Biochemist: The target is a RES domain-containing protein from Bacteroidota: MDVFRISNCKFIDDLSGTGAAMYGGRWNSIGVHAVYTAGSGSLAMLESLVHFGGRIVGDYCQLALEIPDGLIQELKEESLPANWRESPPPDQLRYFGDQFISEGKFLALRLPSVLVPKEYNFLINPKHPDLNRLRVLVKSKIKFDDRLMKKGE

The starting design is a 66-residue minibinder: SILRELQRALRQFFRDRRALERAEERVERKGSATGADEREIRRLRRNVNRSYNAVPKYASRFMAGQ

Backbone model:
């Protein structure tokens, strides 16, 4: 399963999940280490653009990773609270990522994307014993699509 | 075009999110929230939620057309 991470190039090789732990996210509480990835390069770009609020500063890189079969837990959309699509997200969503991390059974959790229905984001557990089975496929510099960035029109 | 619709939806979301962030920062600097502050933050959160959830229809169509 191929997944895609976008970050500032300075941190692209850092799979510790420290950024998510520092600030929390839709699917993790502050203090819980997790690495956010997307199921396609295009989804990773959109998720990153939305996350940074259209303010892209510095050089950005994409990391393509392969997750071995059998290491992915799938979260069913039907198990989520009715308001799971809200922004800011309901605090309850953090329990799903926190539980996944604390159980330590799977390397990755497949989560539905609010931004693109039928596409998925993947939460990676950086403390999972099989983390070293992630295969780096490609690392490249990227440019965000200028047409999607905030401009004075 | 669908690109321009997506771009417009994203700009509205970024504007709404910044407005909410500024309001939350003002309250944090004060150290307490009045009833008026709470009403304003609830309104700004509704705005963010509305503009965020307007994105999927344009994003899906844009990506399908790639």
């Amino acid at each position: 399963m191929d997944v895609f991470r976008i970050s500032n190039c300075k941190f692209i090789d850092d799979l510790s999940g420290t950024g998510a732990a520092m600030y929390g996210g839709r699917w993790n509480s502050i203090g819980v280490h997790a690495v956010y990835t997307a199921g396609s390069g295009s989804l990773a770009m959109l998720e990153s653009l939305v996350h940074f609020g259209g303010r892209i500063v510095g050089d950005y890189c994409q990391l393509a990773l392969e997750i071995p079969d059998g290491l992915i837990q799938e979260l069913k959309e039907e198990s989520l609270p009715a308001n799971w699509r809200e922004s800011p997200p309901p605090d309850q969503l953090r329990y799903f990522g926190d539980q996944f991390i604390s159980e330590g059974k799977f390397l990755a959790l497949r989560l539905p994307s609010v931004l693109v229905p039928k596409e998925y984001n993947f939460l990676i557990n950086p403390k999972h014993p099989d983390l070293n089975r992630l295969r780096v496929l490609v690392k490249s510099k990227i440019k965000f699509d200028d047409r999607l960035m905030k401009k004075g029109e | 075009s669908i690109l321009r619709e997506l771009q417009r939806a994203l700009r509205q979301f970024f504007r709404d999110r910044r407005a909410l962030e500024r309001a939350e920062e003002r309250v944090e600097r004060k150290g307490s929230a009045t009833g008026a502050d709470e009403r304003e933050i609830r309104r700004l959160r509704r705005n963010v939620n509305r503009s965020y959830n307007a994105v999927p229809k344009y994003a899906s169509r844009f990506m399908a057309g790639q």

Where do they meet?

Structural biologist: The binder's first helix lies against target L46, L49, V50 and the loops carrying G53, G54, R147 and L148. Its second helix covers the target loops at R85 to P88 and V114 to P117. All structures and outcomes here are computed, plausible but untested by measurement.

Biochemist: Taking that design as the reference, what does R11Q/F14M do?

Structural biologist: In the first helix, R11 grazes target E153, while F14 rests on target L49, V50, G53 and G54. Computed binding goes down sharply, and the mutant has no reliable placement. Losing the broad aromatic face seems the likelier cause, though neither edit is isolated.

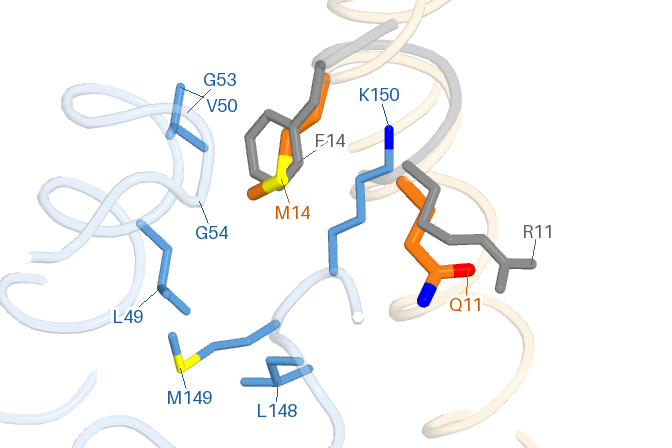
R11Q/F14M near target L49, V50 and G53, with old side chains gray, new ones orange and target residues blue. Here and below, any dashes link polar atoms that lie close in one sampled model; a bond that most other predictions lack is treated as absent in the text.

Biochemist: And L10S/A59L?

Structural biologist: L10 contacts target L46, and A59, in the second helix, skims target L46, L115 and V116. This mutant comes out far behind in the prediction, its position uncertain. Serine may leave a greasy patch uncovered, or leucine may crowd the space alanine occupied.

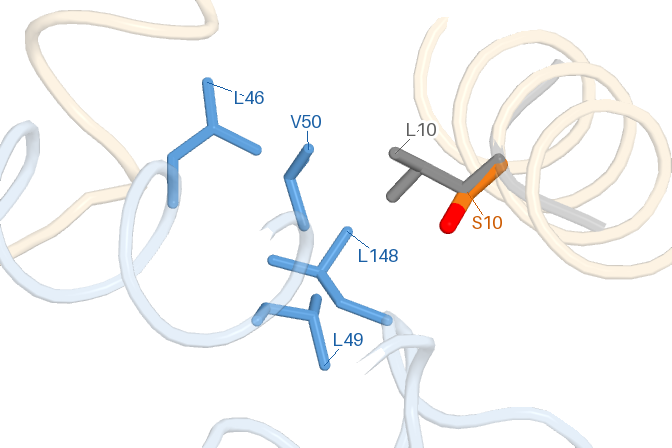
L10S overlaid on the reference pose, beside target L46, L49 and V50.

Biochemist: What about R11N/N49D?

Structural biologist: R11 is peripheral, but binder N49 touches target E86 and hydrogen-bonds to the target's S87 backbone. The pair is predicted to weaken binding. D49 still bonds to S87, but neighboring contacts rearrange, and N11 only brushes target K150. An acid beside target E86 may be unfavorable.

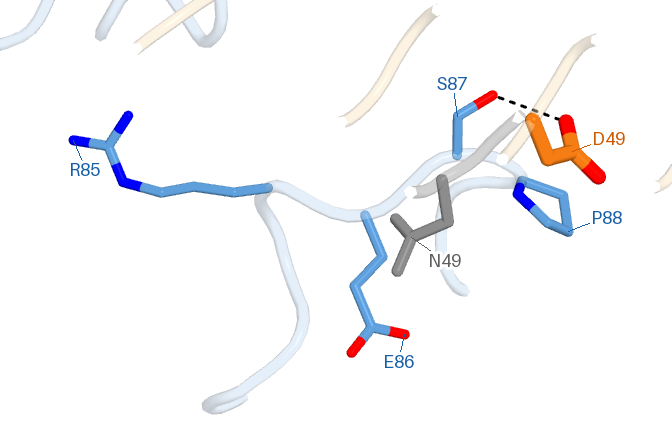
N49D beside the target loop from R85 to P88.

Biochemist: How does F13M/R17Q fare?

Structural biologist: In the first helix, F13 leans on target V50, and R17 has no steady partner. The edits are predicted to diminish binding greatly. M13 still meets V50, and Q17 grazes target V50 and G53, so the contacts don't explain so large a drop.

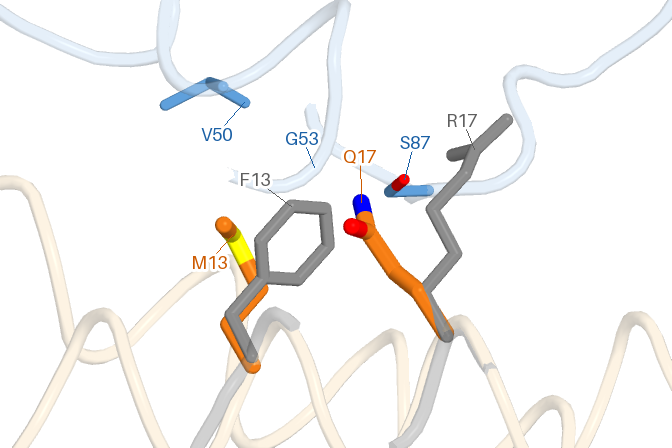
F13M/R17Q near target V50, G53 and S87.

Biochemist: What happens with R17Y/P56W?

Structural biologist: R17 lacks a lasting contact, while P56, in the second helix, sits against target L115 and P117. Computed binding goes far down, with no dependable bound arrangement. Tryptophan is plausibly too bulky for a spot that fits proline's compact ring.

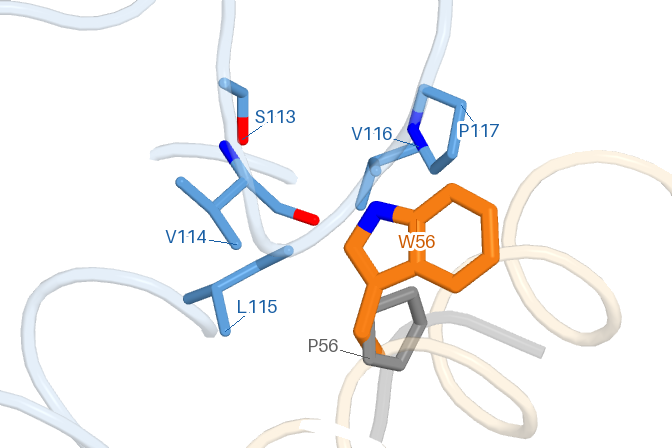
P56W overlaid on the reference pose, beside target S113 to P117.

Biochemist: And F14L/F62G?

Structural biologist: F14 covers the target patch around V50 and G53, and F62, near the binder's end, just reaches target D145. This is predicted to destabilize the complex severely, and no clear pose emerges. Leucine lacks the flat ring, and glycine may fray the second helix.

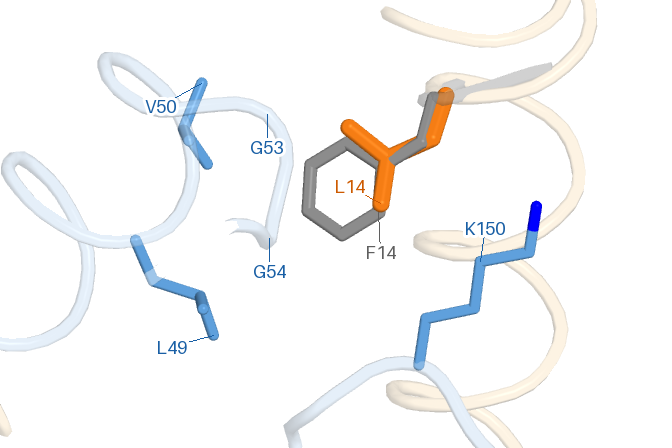
F14L overlaid on the reference pose, near target L49, V50, G53 and G54.

Biochemist: What does R11L/R45Y give?

Structural biologist: Both arginines make glancing contacts, R11 with target E153 and R45 with target S87 and P88. The prediction puts the mutant far behind and cannot place it reliably. Such light contacts don't explain that, although exchanging exposed charges for greasier groups could matter.

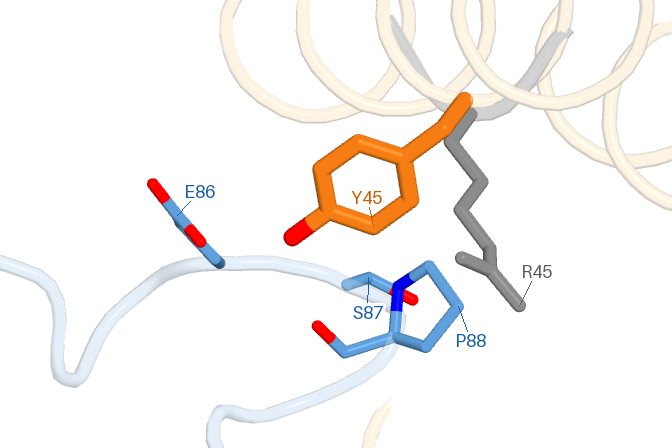
R45Y overlaid on the reference pose, beside target E86, S87 and P88.

Biochemist: How about F13D/L20I?

Structural biologist: F13 meets target V50, and L20, further along the first helix, meets target P88. The pair is predicted to weaken binding drastically, leaving the pose unresolved. Burying aspartate's charge against valine is probably costly, though the branched isoleucine may contribute.

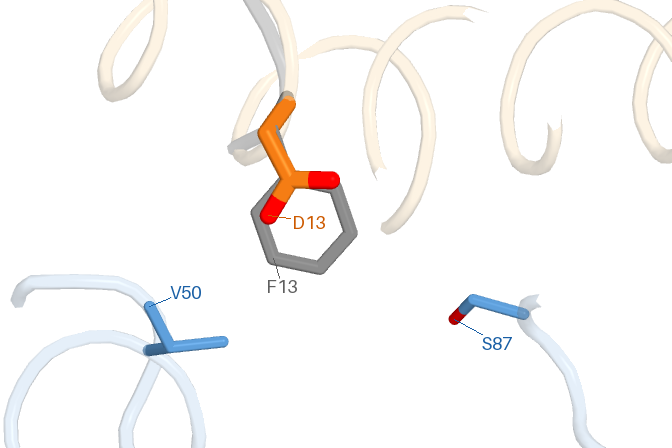
F13D overlaid on the reference pose, near target V50 and S87.

Biochemist: And F13L/N53E?

Structural biologist: F13 rests on target V50, while binder N53 hydrogen-bonds to the backbone of target R85. Computed binding goes down steeply. L13 hardly reaches V50, and E53 has no steady partner. Leucine may be too short, and glutamate cannot donate a hydrogen bond to a backbone carbonyl as an amide can.

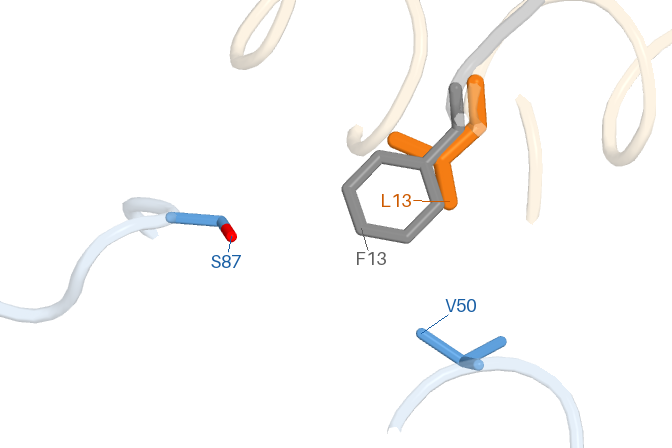
F13L near target V50 and S87.

Biochemist: What of F14L/F62L?

Structural biologist: F14 spans target L49, V50, G53 and G54, and F62 brushes target D145. The mutant comes out far behind in the prediction. L14 keeps only G53, L62 makes no lasting contact, and binder N53 loses its bond to target R85. Leucine apparently covers too little of the patch.

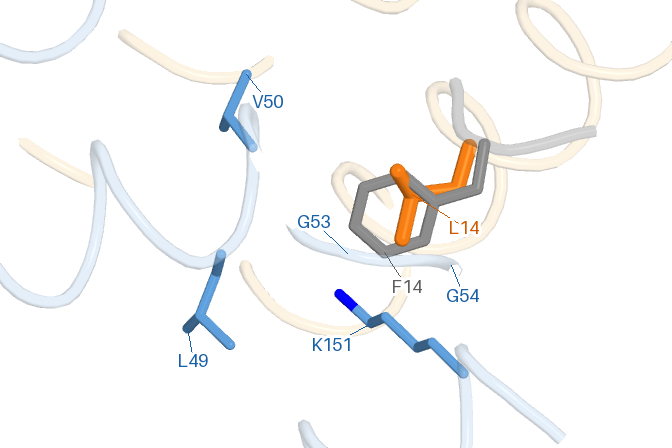
F14L beside target L49, V50, G53 and G54.

Biochemist: How does F14W/N53Q fare?

Structural biologist: F14 lies on that same patch, and N53 bonds to the target's R85 backbone. These edits are predicted to strengthen binding, and the mutant becomes the reference. W14 lies against target L49 and G53 and hydrogen-bonds to the V50 backbone. Q53 keeps the R85 bond, and binder R17 gains one to the backbone of target H51. Tryptophan offers both a flat face and an NH donor, which may suit this helix end, but either edit could be responsible.

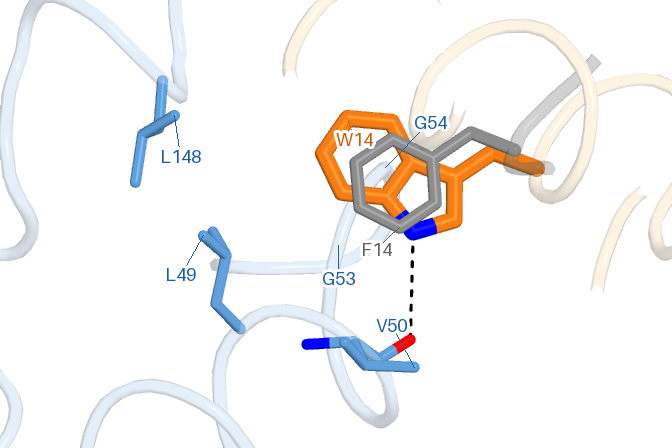
F14W beside target L49, V50, G53 and G54.

Biochemist: From there, what does R17H/E21W do?

Structural biologist: R17 now hydrogen-bonds to the backbone of target V50, H51 and G53, and E21, a turn along, forms a salt bridge with target R55. The pair is predicted to destabilize the complex greatly, with no trustworthy placement. Removing those polar anchors together is the likely reason.

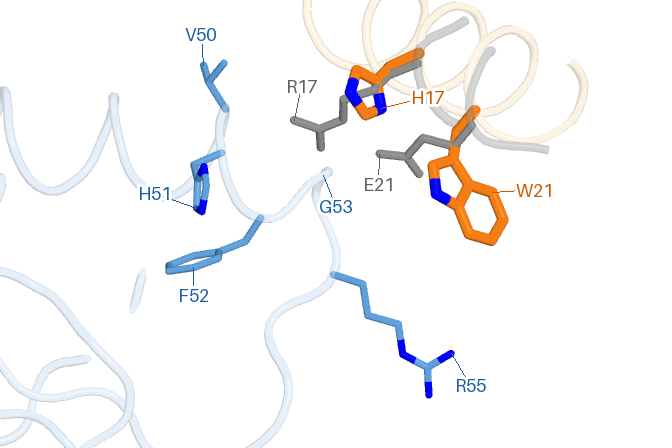
R17H/E21W near target V50, H51, G53 and R55.

Biochemist: And R17F/V55I?

Structural biologist: R17 makes those backbone bonds, despite the like charge of target R55 nearby, and binder V55 skims target V50 and L115. Computed binding goes down. I55 settles against L115, but F17 finds no steady partner. The added packing probably cannot repay arginine's lost hydrogen bonds.

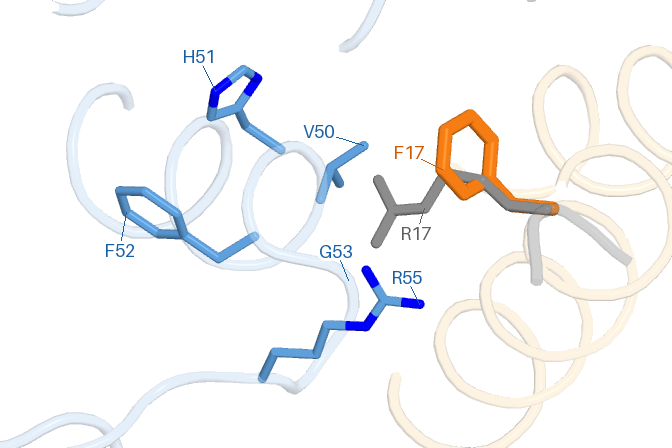
R17F near target V50, H51, G53 and R55.

Biochemist: What about N49D/M63F?

Structural biologist: N49 engages target E86 and S87, and M63, late in the second helix, touches target S42 and L46. This mutant is predicted to diminish binding. D49 keeps the same contacts, F63 shifts to target M45 and L46, and binder W14 loses its packing against target L49. The rigid ring may nudge the binder, or aspartate may be repelled by E86.

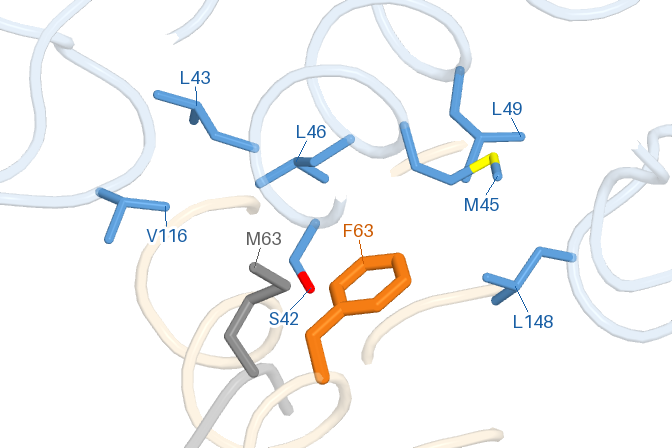
M63F among target S42, M45 and L46.

Biochemist: What happens with W14F/Y52L?

Structural biologist: W14 contacts target L49 and G53 and bonds to V50, while binder Y52 lies across target S87, V114 and L115. Computed binding is essentially unchanged, so the reference stays. F14 covers target V50, G53 and G54, and L52 keeps only V114. New contacts, binder F13 with target S87 and binder P56 with target P117, may offset the losses.

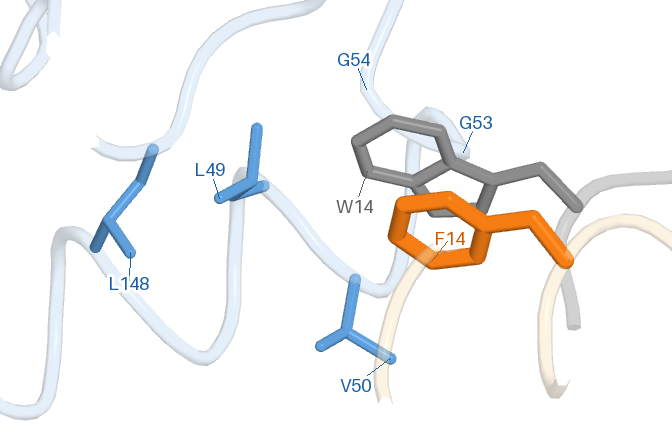
W14F beside target L49, V50, G53 and G54.

Biochemist: And R4E/R17Y?

Structural biologist: R4, near the binder's start, grazes target E153, and R17 bonds to the target backbone around H51. In the prediction this mutant falls far behind, without a settled pose. Tyrosine probably cannot reproduce arginine's spread of donors, and glutamate may repel E153.

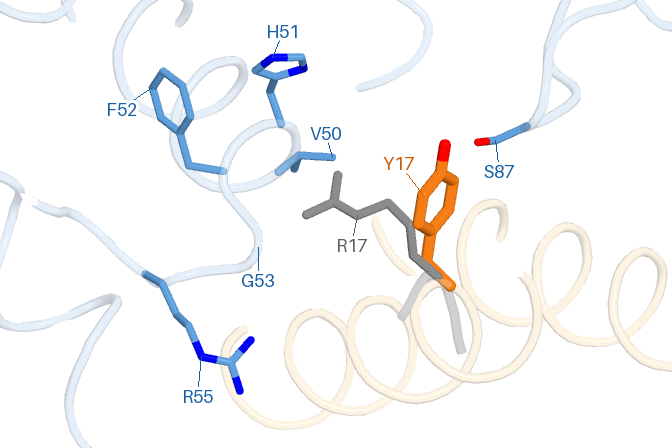
R17Y near target V50, H51, G53 and R55.

Biochemist: How about F13W/S60L?

Structural biologist: F13 sits on target V50, and S60 lightly touches target L115 and P117. The edits are predicted to weaken binding severely, and the bound geometry is uncertain. Both add bulk, so either could overfill its space.

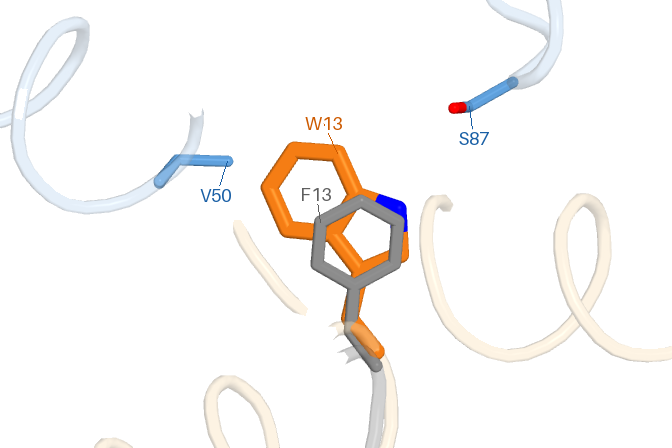
F13W overlaid on the reference pose, near target V50 and S87.

Biochemist: What does Y52H/Q53H give?

Structural biologist: Y52 bridges target S87, V114 and L115, and Q53 bonds to the target's R85 backbone. Computed binding goes down sharply. H52 loses L115, and H53 touches R85 without that bond. Since leucine at 52 also gave up L115 in a mutant that held level, the missing bond or histidine's polarity seems the likelier cause.

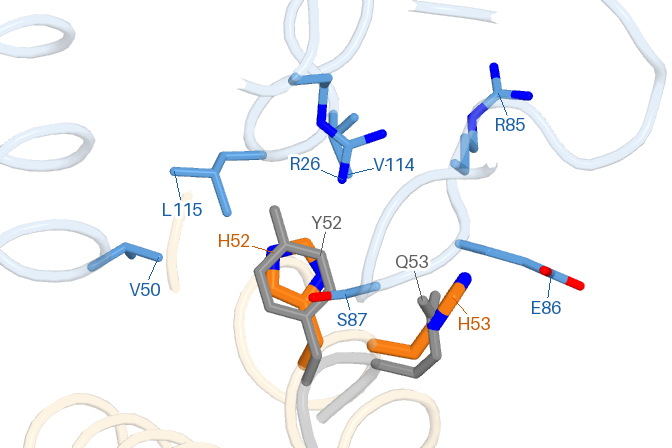
Y52H/Q53H near target R85, S87, V114 and L115.

Biochemist: And L3A/L10I?

Structural biologist: In the reference, L3 rests on target R147 and L148, and L10 on target L49 and V50. The pair is predicted to boost binding and is carried forward. A3 keeps R147, I10 keeps V50, and binder V55 closes onto target L115, while binder Q7 loses its bond to R147. The contacts don't readily explain the gain, though the reshaped side chains may let the helices seat better.

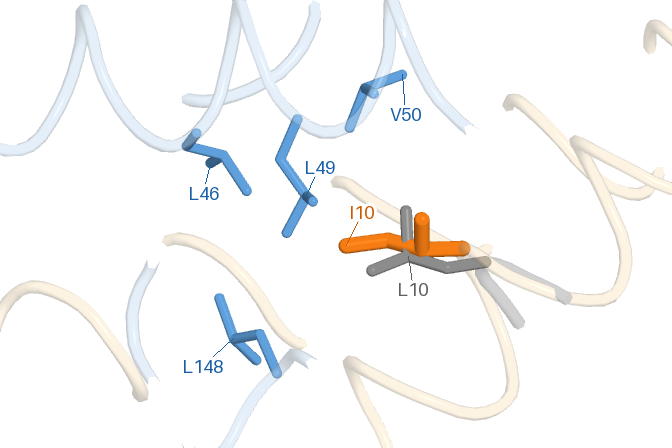
L10I beside target L46, L49, V50 and L148.

Biochemist: Which design is best overall?

Structural biologist: The one carrying L3A/L10I/F14W/N53Q, which comes out far ahead of the start in the prediction, with a confidently modelled interface: SIARELQRAIRQFWRDRRALERAEERVERKGSATGADEREIRRLRRNVNRSYQAVPKYASRFMAGQ

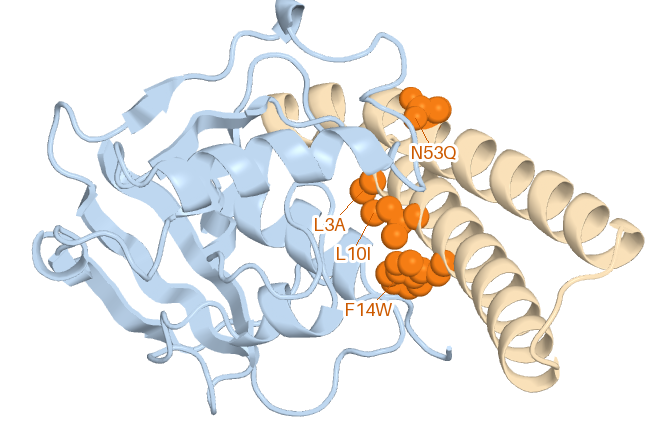
The final complex, with the target pale blue, the binder pale orange and side chains that differ from the start as orange spheres.

Biochemist: So what does this target want from a binder?

Structural biologist: The predictions favor hydrophobic cover around target V50, edged by hydrogen bonds to the target's backbone, though paired edits make each preference an inference. On the binder's first helix, that means isoleucine or leucine at 10, phenylalanine at 13, tryptophan or phenylalanine at 14, and arginine at 17, with E21 facing target R55. Alanine suffices at 3.

On the second helix, they favor neutral amides at 49 and 53 for the backbone of target S87 and R85, tyrosine or perhaps leucine at 52, compact proline at 56 against target L115, and flexible methionine at 63. They disfavor acids at binder positions 13, 49 and 53, serine at 10, losing the ring at 14, replacing R17, and extra bulk at 13, 56, 59 or 60.